# Interface substitutions in a nanobody against an HPt domain

## The covered helical face

The binder, a 114-residue nanobody (VHH), was placed against a helical face of the HPt (histidine-containing phosphotransfer) domain-containing protein from *Thiothrix eikelboomii*. This surface mixes nonpolar side chains with a strongly basic edge. Structures and outcomes alike were computed, with each predicted complex judged at its binding interface; nothing was measured.

Target sequence: MITNIEPMDGVNLEQGLRNTGDSVKVYTRLLANFFISCPDYHQQLQAAIQENKPEQIRRVIHKLYGVSELLGVELIARDCSFLLSNPQTQAENQLLMESKLSNLLLHLDRIYMQNQDKIQIWNKR

Starting nanobody: QVQLVETGGGLVQPGGSLRLSCTASGFTVSDYLMTWYRQAPGKQRELVAVILSGGGGANYTDSVRGRFTISRDNTKNMVYLQMNSLKPEDTAVYYCNVPEYNSWGQGTQVTVSS

Modelled complex:
């Protein structure tokens, strides 16, 4: 019986568990699925940025925000929230917005790489 | 409570150097994207430099690229702006900022004059 979850950088476990109904089994499976998806989110974002597709960028960020907020992945949710909340920043602060997108890409890679052991353990259920 | 305090400004001749410091409290600087802005008299505040959260990199507005370097010291919870080859156009109040908190310091004056 697994009743305790090791702390993870950038993840609010108590909030994520509460948001998903207080089931450790359900939460850890959902979290592992999210970790597995992070490289795909990274690739989608990177491609949309390189192709200068702002509507596609926003669509991916919106999806990321929803799932990261639900699961308590604050590292990702915080980046997404900032990017979604700045509707008037598109032209006048391009350096800031580009830097924030780069930071999100960095965080997607980090959360994937740092949680490989948890993907192995939790995804088998 | 998030607080930012800028120091290190002063009067310097063209071509000179200054190092600005930003002391942060209430959060860990390596966890956040940190910025420096500046505001010249009668002008809008403008972004100067950005440093990504730990392990990332830095970026700069074109007018300072190659002359300014943003960095941080995680053990002291501080962010720095090393300013070299200063020009009169760099005269401004410089502000450290954490965009995610929309938190600003009081600023430090840099004056570049002969």
């Amino acid at each position: 019986m697994i009743t305790n979850i090791e702390p993870m950088d950038g993840v609010n476990l108590e909030q994520g568990l509460r948001n998903t109904g207080d089931s450790v089994k359900v939460y850890t499976r959902l979290l592992a699925n999210f970790f597995i998806s992070c490289p795909d989110y990274h690739q989608q974002l990177q491609a949309a940025i390189q192709e200068n597709k702002p509507e596609q960028i926003r669509r991916v960020i919106h999806k990321l925000y929803g799932v990261s907020e639900l699961l308590g992945v604050e590292l990702i949710a915080r980046d997404c929230s900032f990017l979604l909340s700045n509707p008037q920043t598109q032209a006048e602060n391009q350096l800031l917005m580009e830097s924030k997108l780069s930071n999100l890409l960095l965080h997607l890679d980090r959360i994937y790489m740092q949680n490989q052991d948890k993907i192995q353990i939790w995804n088998k259920r | 409570q998030v607080q930012l305090v800028e120091t290190g400004g002063g009067l310097v001749q063209p071509g000179g150097s200054l190092r600005l410091s930003c002391t942060a409290s209430g959060f860990t600087v390596s966890d956040y994207l940190m910025t420096w802005y500046r505001q010249a008299p009668g002008k809008q505040r403008e972004l100067v430099a950005v440093i990504l959260s730990g392990g990332g990199g830095a970026n700069y507005t074109d007018s300072v690229r190659g002359r300014f370097t943003i960095s941080r010291d995680n053990t002291k919870n501080m962010v720095y702006l090393q300013m070299n080859s200063l020009k009169p156009e760099d005269t401004a109040v410089y502000y450290c900022n954490v965009p995610e908190y929309n938190s600003w310091g009081q600023g430090t004056q840099v004056t570049v004059s002969s």

Numbering runs sequentially along each chain and is not a standard antibody scheme. In the starting model, binder L33 (CDR1), V50 and L52 (CDR2) lay over target S99 and its neighbors, while L47 (framework) and P99 (CDR3) covered target L96. Binder S53 (CDR2) hydrogen-bonded to target N103 and H107, and binder E100 (CDR3) formed salt bridges with target R78 and K100. Each design below was compared with the parent sequence, the best found up to that point.

## The nonpolar center and the flanking loops

The first design combined L33->Y in CDR1 with P99->M in CDR3. Predicted status of the pair: affinity strongly diminished versus the parent sequence, which was kept. L33 had packed against target S99 and K100, and P99 against target F82 and L96. The model gave no reliable placement for Y33 or M99. The bulkier, more polar tyrosine probably suited this close-packed site poorly, although the pair does not separate the two effects.

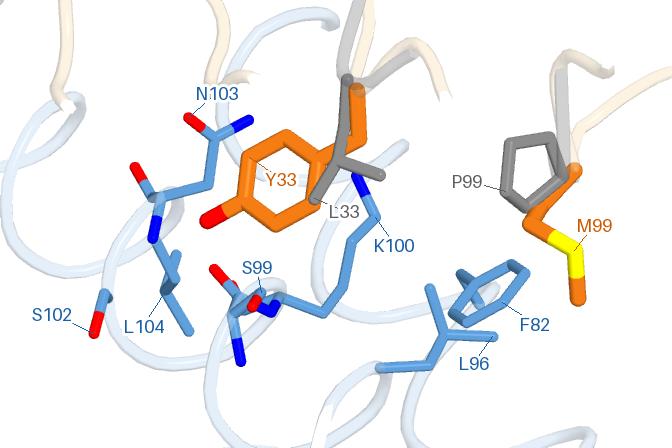
L33->Y and P99->M laid onto the earlier design's pose, near target F82, L96, S99, K100 and N103, with the old side chains gray, the new ones orange and the target's residues blue. Throughout, dashed lines are the polar contacts of just the one model drawn; only those that persist from model to model count as bonds in the text.

The next design carried Y32->Q in CDR1 and G54->N in CDR2. Together they likely left complex formation about unaffected, and the parent sequence stayed in place. Q32 lost the packing of Y32 on target R78, whereas N54 kept the backbone hydrogen bond to target R110. Elsewhere, binder S53 gained packing on target H107 and binder E100 lost its salt bridge with target K100. These small gains and losses may have offset one another.

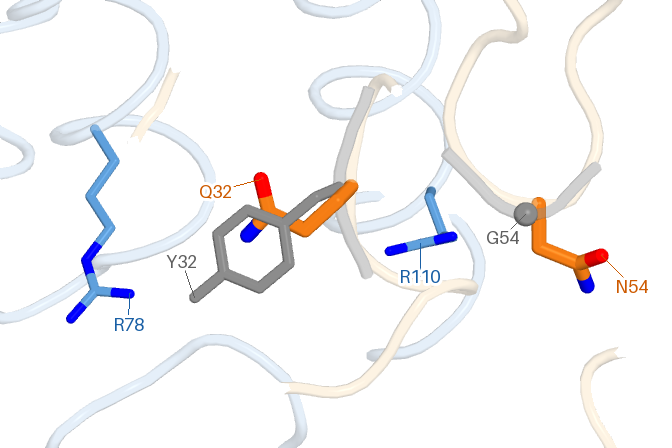
Y32->Q and G54->N near target R78 and R110.

The same two positions were then changed differently, to Y32->L and G54->Y. The predicted binding outcome, with the parent sequence as the point of comparison, was a gain, and this design became the new parent. L32 made no steady contact, but Y54 packed on target H107 and R110. Binder N59 (CDR2) also gained a hydrogen bond to target S99, while binder E100 again lost its salt bridge with target K100. The new polar contact at N59 may have contributed, though the credit cannot be divided between the substitutions.

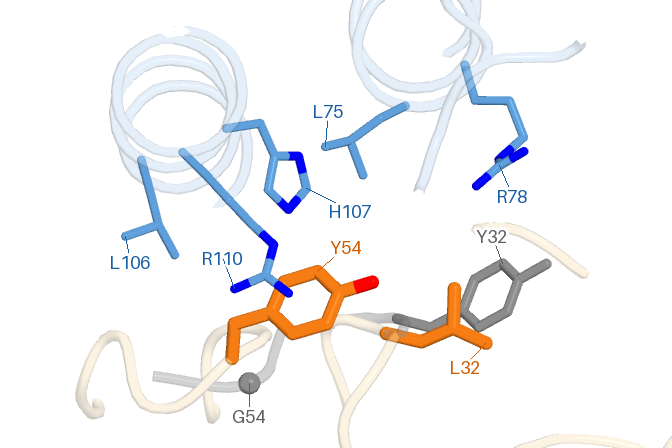
Y32->L and G54->Y near target L75, R78, L106, H107 and R110.

## CDR2 along S99, N103 and H107

Three CDR2 substitutions followed together: L52->T, S53->L and N59->Y. With them, binding was predicted to weaken greatly, and the parent sequence was retained. L52 had packed on target S99 and N103, S53 had hydrogen-bonded to target N103 and H107, and N59 had packed on target L95 and hydrogen-bonded to target S99. None of the replacements was placed with confidence. The set likely mismatched polarity, with a polar residue where a nonpolar one had packed and a nonpolar one where hydrogen bonds had formed.

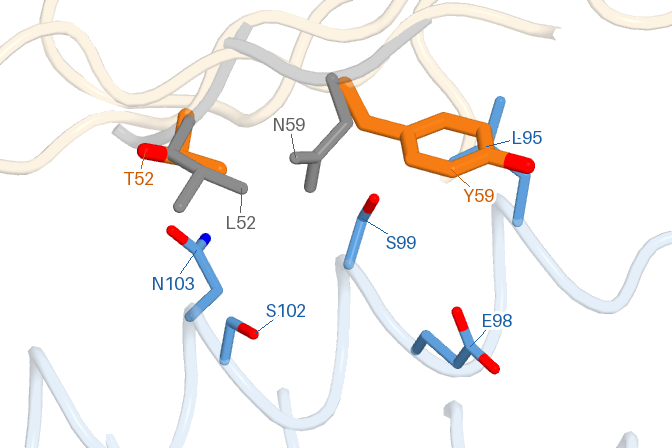
L52->T, S53->L and N59->Y laid onto the earlier design's pose, near target L95, E98, S99, S102 and N103.

L33->I in CDR1 was paired with Y54->H in CDR2. Predicted status of the pair: affinity far below that of the parent sequence, which again stood. L33 had packed on target S99, K100 and N103, and Y54 on target H107 and R110; neither replacement settled into a dependable position. Isoleucine is as nonpolar as leucine but branches differently, so shape may matter at position 33. Histidine at 54 could equally have been responsible.

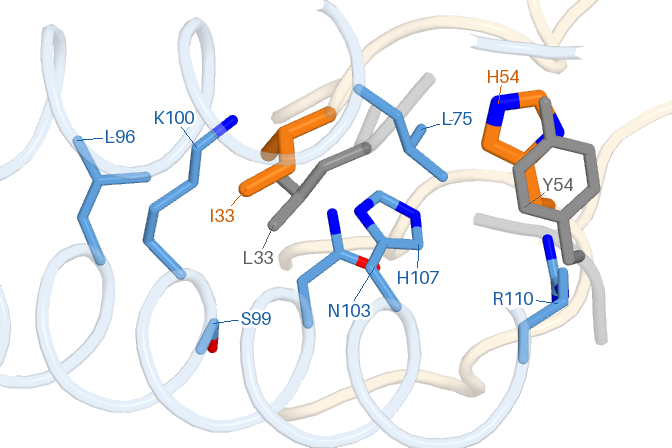
L33->I and Y54->H near target L75, L96, S99, K100, N103, H107 and R110.

The next design joined S53->M and Y54->F in CDR2 with E100->Q in CDR3. This combination likely disfavored complex formation by a wide margin, and it was not carried forward. The binder moved to another part of the target: M53 packed on target N33, F34, Y41 and V67, F54 on target S37, D40 and Y41, and Q100 on target K63. The former contacts of S53 with target N103 and H107, and the salt bridge from E100 to target R78, were gone. Losing the acidic charge at position 100 may have loosened the hold on the basic edge.

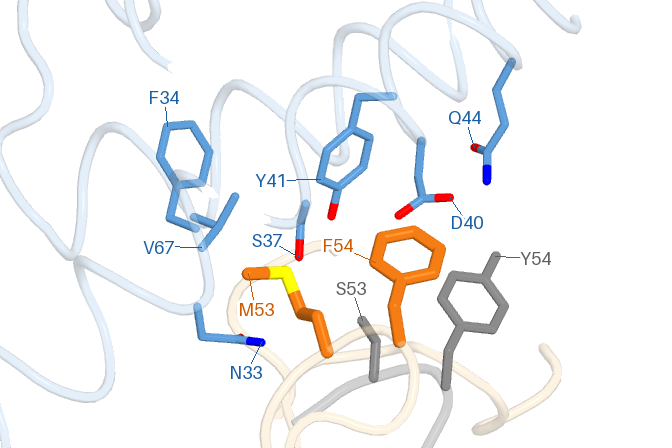
S53->M and Y54->F, with the old binder laid onto the new pose, near target N33, F34, S37, D40, Y41, Q44 and V67.

## Charge and packing around R78 and K100

S30->R in CDR1, Y54->G in CDR2 and E100->D in CDR3 were introduced together. The predicted binding outcome, measured against the parent sequence, was a gain, and all three were carried forward. R30 made only marginal contact with target D9. G54 gave up the tyrosine's packing but restored the backbone hydrogen bond to target R110. D100 kept its packing on target R78 and formed a salt bridge with target K100, despite lying close to the like-charged target D79. Binder D31 (CDR1) also gained a salt bridge with target R110. Better pairing of opposite charges is a plausible reason, but no single substitution was isolated.

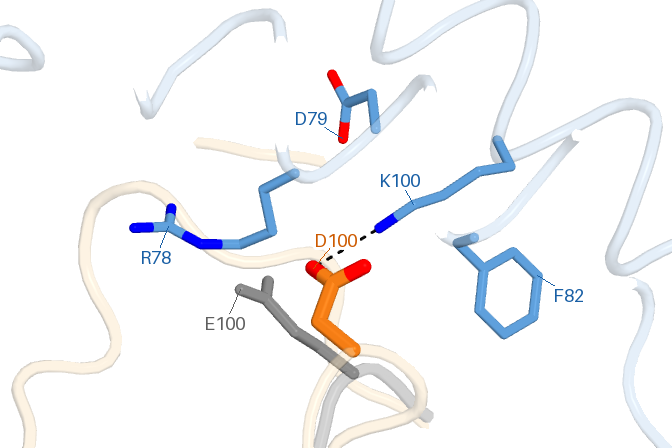
E100->D near target R78, D79, F82 and K100.

L32->E in CDR1 and D100->K in CDR3 came next. With both in place, binding was predicted to weaken severely, so the parent sequence remained. L32 had packed on target R78, and D100 had bridged target K100; the model placed neither new side chain convincingly. A lysine at binder position 100 would bring positive charge towards target R78 and K100, a likely source of repulsion.

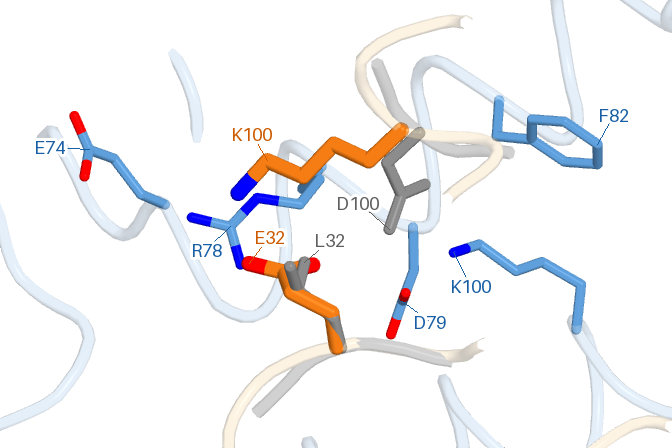
L32->E and D100->K laid onto the earlier design's pose, near target E74, R78, D79, F82 and K100.

Another design combined L33->R, S53->N and P99->V, one substitution in each CDR. Predicted status of the set: affinity greatly diminished versus the parent sequence, which was unchanged. The parent's L33 had packed on target S99, K100 and N103, its S53 had hydrogen-bonded to target N103, H107 and R110, and its P99 had packed on target F82. No trustworthy arrangement replaced these contacts. A long, charged arginine was probably a poor substitute for a packed leucine, particularly near target K100.

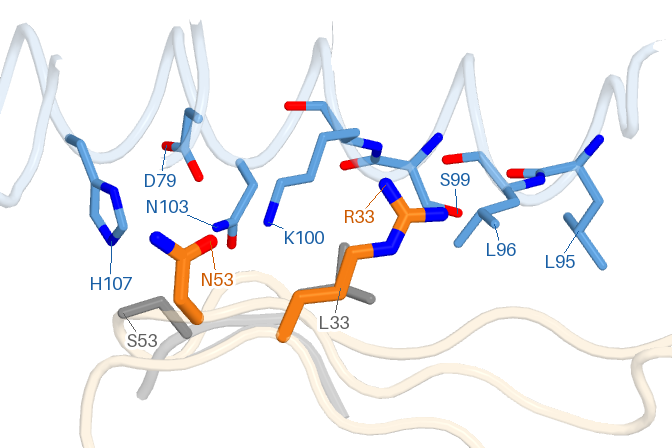
L33->R and S53->N laid onto the earlier design's pose, near target D79, L95, L96, S99, K100, N103 and H107.

G54->D in CDR2 was tested with D100->T in CDR3. The two likely disfavored complex formation strongly, and neither was kept. G54 had offered its backbone to target R110, and D100 had paired with target K100. The modelled complex became uncertain at both sites. Threonine carries no charge and could not replace that salt bridge, which may explain part of the loss.

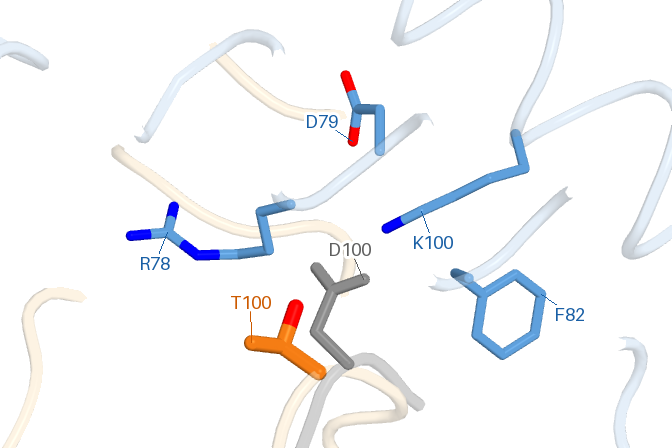
D100->T laid onto the earlier design's pose, near target R78, D79, F82 and K100.

## The D9 loop and the CDR2 ridge

R30->K in CDR1 was combined with Y101->D in CDR3. The predicted binding outcome, relative to the parent sequence, was a gain, and the design became the new parent. K30 formed a salt bridge with target D9, where R30 had made only glancing contact. D101 gave up a similarly marginal contact between Y101 and target R78. The new charge pair at D9 may account for the improvement, but the contribution of D101 remains unresolved.

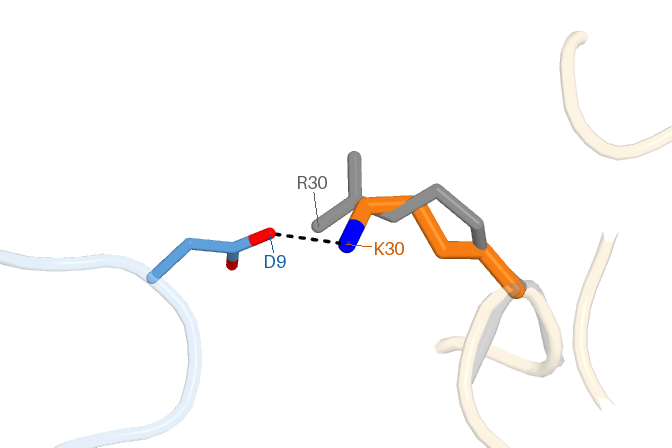
R30->K near target D9.

L52->E and S53->K in CDR2 were joined by P99->V in CDR3. With these three, binding was predicted to weaken drastically, and the parent sequence was retained. L52 had packed on target S99, S102 and N103, S53 had hydrogen-bonded to target N103, H107 and R110, and P99 had covered target F82 and L96. The replacements had no well-defined positions. Introducing a charge at the packed position 52 was probably unfavorable.

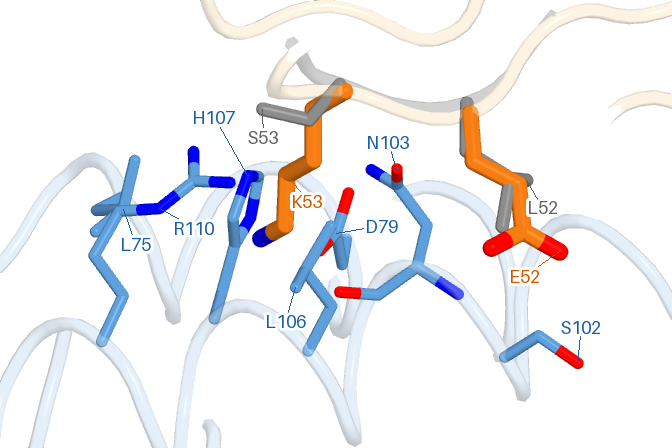
L52->E and S53->K laid onto the earlier design's pose, near target L75, D79, S102, N103, L106, H107 and R110.

## The leucines of CDR1 and CDR2

L33->V in CDR1 was accompanied by G55->R in CDR2 and N102->D in CDR3. Predicted status of the trio: affinity far lower than that of the parent sequence, which stood. L33 had packed on target S99, K100 and N103, whereas G55 and N102 had made no steady contact. The fit of all three became unclear. Valine is shorter than leucine and may have filled the site less well, but the new arginine could also have interfered.

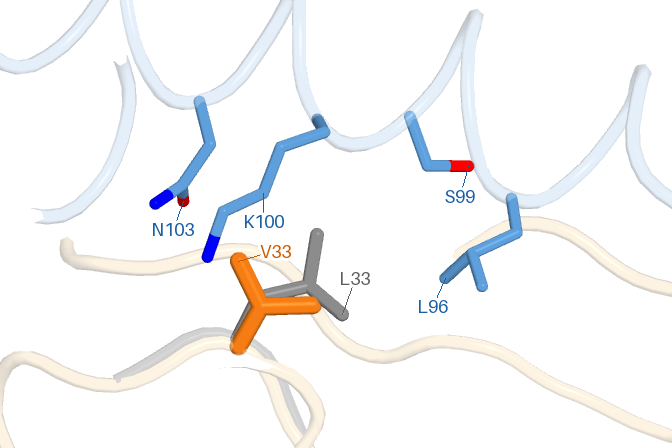
L33->V laid onto the earlier design's pose, near target L96, S99, K100 and N103.

L32->V in CDR1 and G54->M in CDR2 were tried as a pair. They likely disfavored complex formation, and the parent sequence was kept. Yet V32 still packed on target R78, and M54 retained the backbone hydrogen bond to target R110. The listed contacts therefore do not explain the decline.

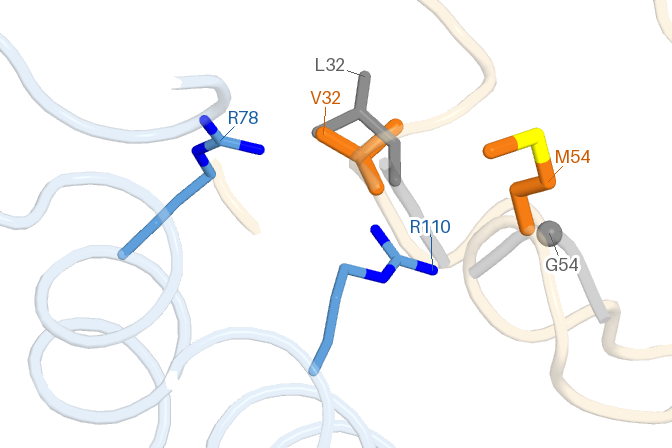
L32->V and G54->M near target R78 and R110.

L33->V returned with N102->D, this time alongside G57->S in CDR2. The predicted binding outcome, against the parent sequence, was a large loss, and the design was dropped. V33 still packed on target K100 and N103 but no longer on target S99. The hydrogen bonds from G54 to target R110 and from N59 to target S99 also disappeared, while V50 gained packing on target L95. Positions 57 and 102 touched nothing steadily before or after. The shorter valine may have weakened the packing at the center.

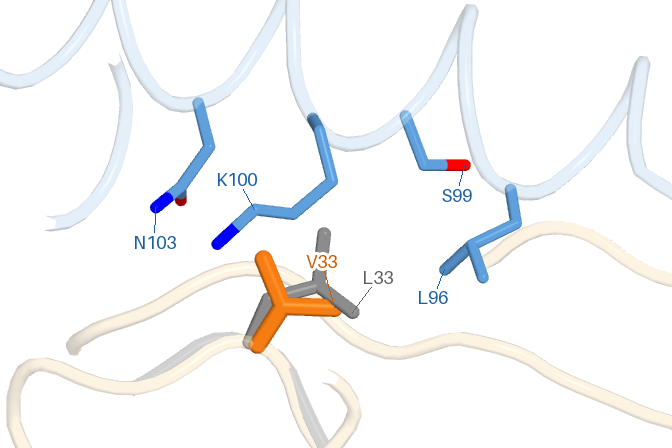
L33->V near target L96, S99, K100 and N103.

L33->Y and P99->M were combined again, now with G54->Y. With this trio, binding was predicted to weaken greatly, leaving the parent sequence in place. The packing of L33 on target S99, K100 and N103, that of P99 on target F82 and L96, and the backbone bond from G54 to target R110 were not replaced by any dependable contact. As before, tyrosine's size and polarity may have been unsuited to position 33.

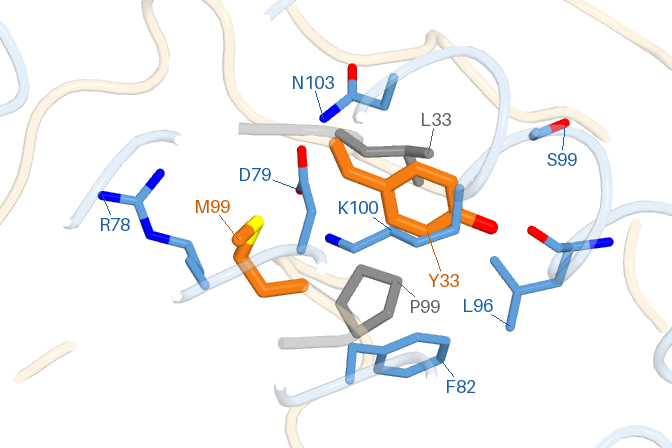
L33->Y and P99->M laid onto the earlier design's pose, near target R78, D79, F82, L96, S99, K100 and N103.

L52->S and S53->Q altered neighboring CDR2 positions. Predicted status of the pair: affinity sharply diminished versus the parent sequence, which was kept. L52 had packed on target S99, S102 and N103, and S53 had hydrogen-bonded to target N103, H107 and R110; the model could not place either replacement reliably. Serine is too small and polar to reproduce leucine's packing, a probable contributor to the loss.

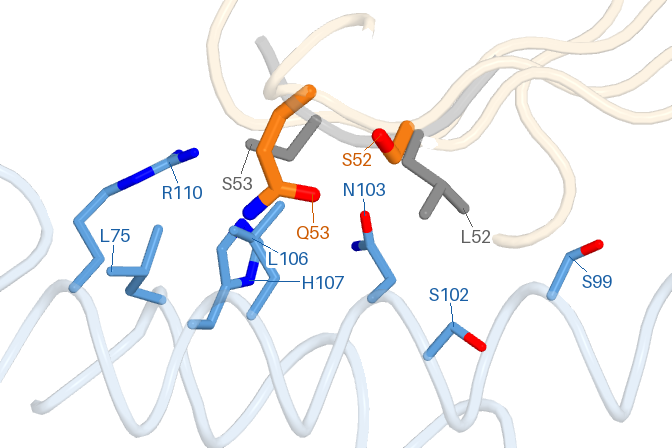
L52->S and S53->Q laid onto the earlier design's pose, near target L75, S99, S102, N103, L106, H107 and R110.

## The resulting complex

The best design overall was the one that introduced K30 and D101. It also carried L32 and D100, and it had returned to the original G54. It was predicted to bind far better than the starting nanobody, with a confidently modelled interface.

Final nanobody: QVQLVETGGGLVQPGGSLRLSCTASGFTVKDLLMTWYRQAPGKQRELVAVILSGGGGANYTDSVRGRFTISRDNTKNMVYLQMNSLKPEDTAVYYCNVPDDNSWGQGTQVTVSS

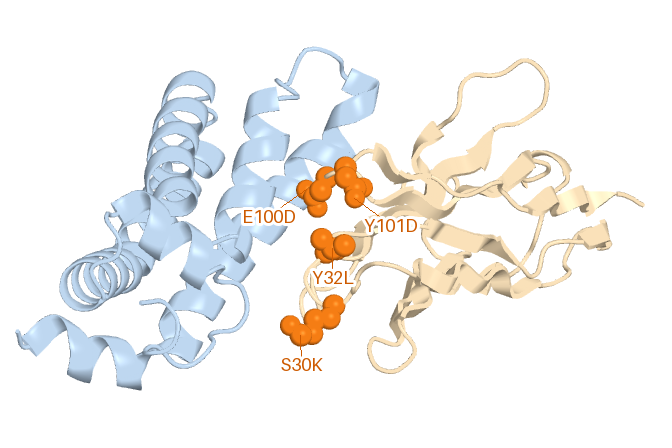
The whole final complex, with the target in pale blue, the binder in pale orange and the side chains that differ from the start as orange spheres.

## What this surface asks of a binder

The predictions favored a nonpolar center bordered by well-placed charges. Leucine was the best residue found at binder positions 33 and 52, facing target S99, K100, S102 and N103. Tyrosine, isoleucine, valine and arginine at 33, and threonine, glutamate and serine at 52, all appeared in much weaker designs. P99, over target F82 and L96, was likewise best left alone, since methionine and valine accompanied losses. Every one of these substitutions had company, so the individual penalties remain uncertain.

Binder S53 favored a small polar side chain, in keeping with its hydrogen bonds to target H107 and R110; leucine, methionine, asparagine, lysine and glutamine all occurred in losing combinations. N59 served best as asparagine, able to reach target S99, although only tyrosine was tested there. Position 54 was more permissive: tyrosine and glycine both appeared in improved designs, and glycine was retained in the best.

At the charged edge, an acidic residue at binder position 100 suited target R78 and K100, and aspartate was the version in the best design. Glutamine, threonine and lysine there accompanied large losses. D31, never varied, paired with target R110, while K30 offered a basic partner to target D9. Leucine at position 32 was favored over the alternatives tried, but for reasons the contacts leave open. The predictions thus advise preserving the leucine packing and the CDR2 hydrogen bonds, matching acids to the basic edge, and avoiding added positive charge beside target R78 and K100.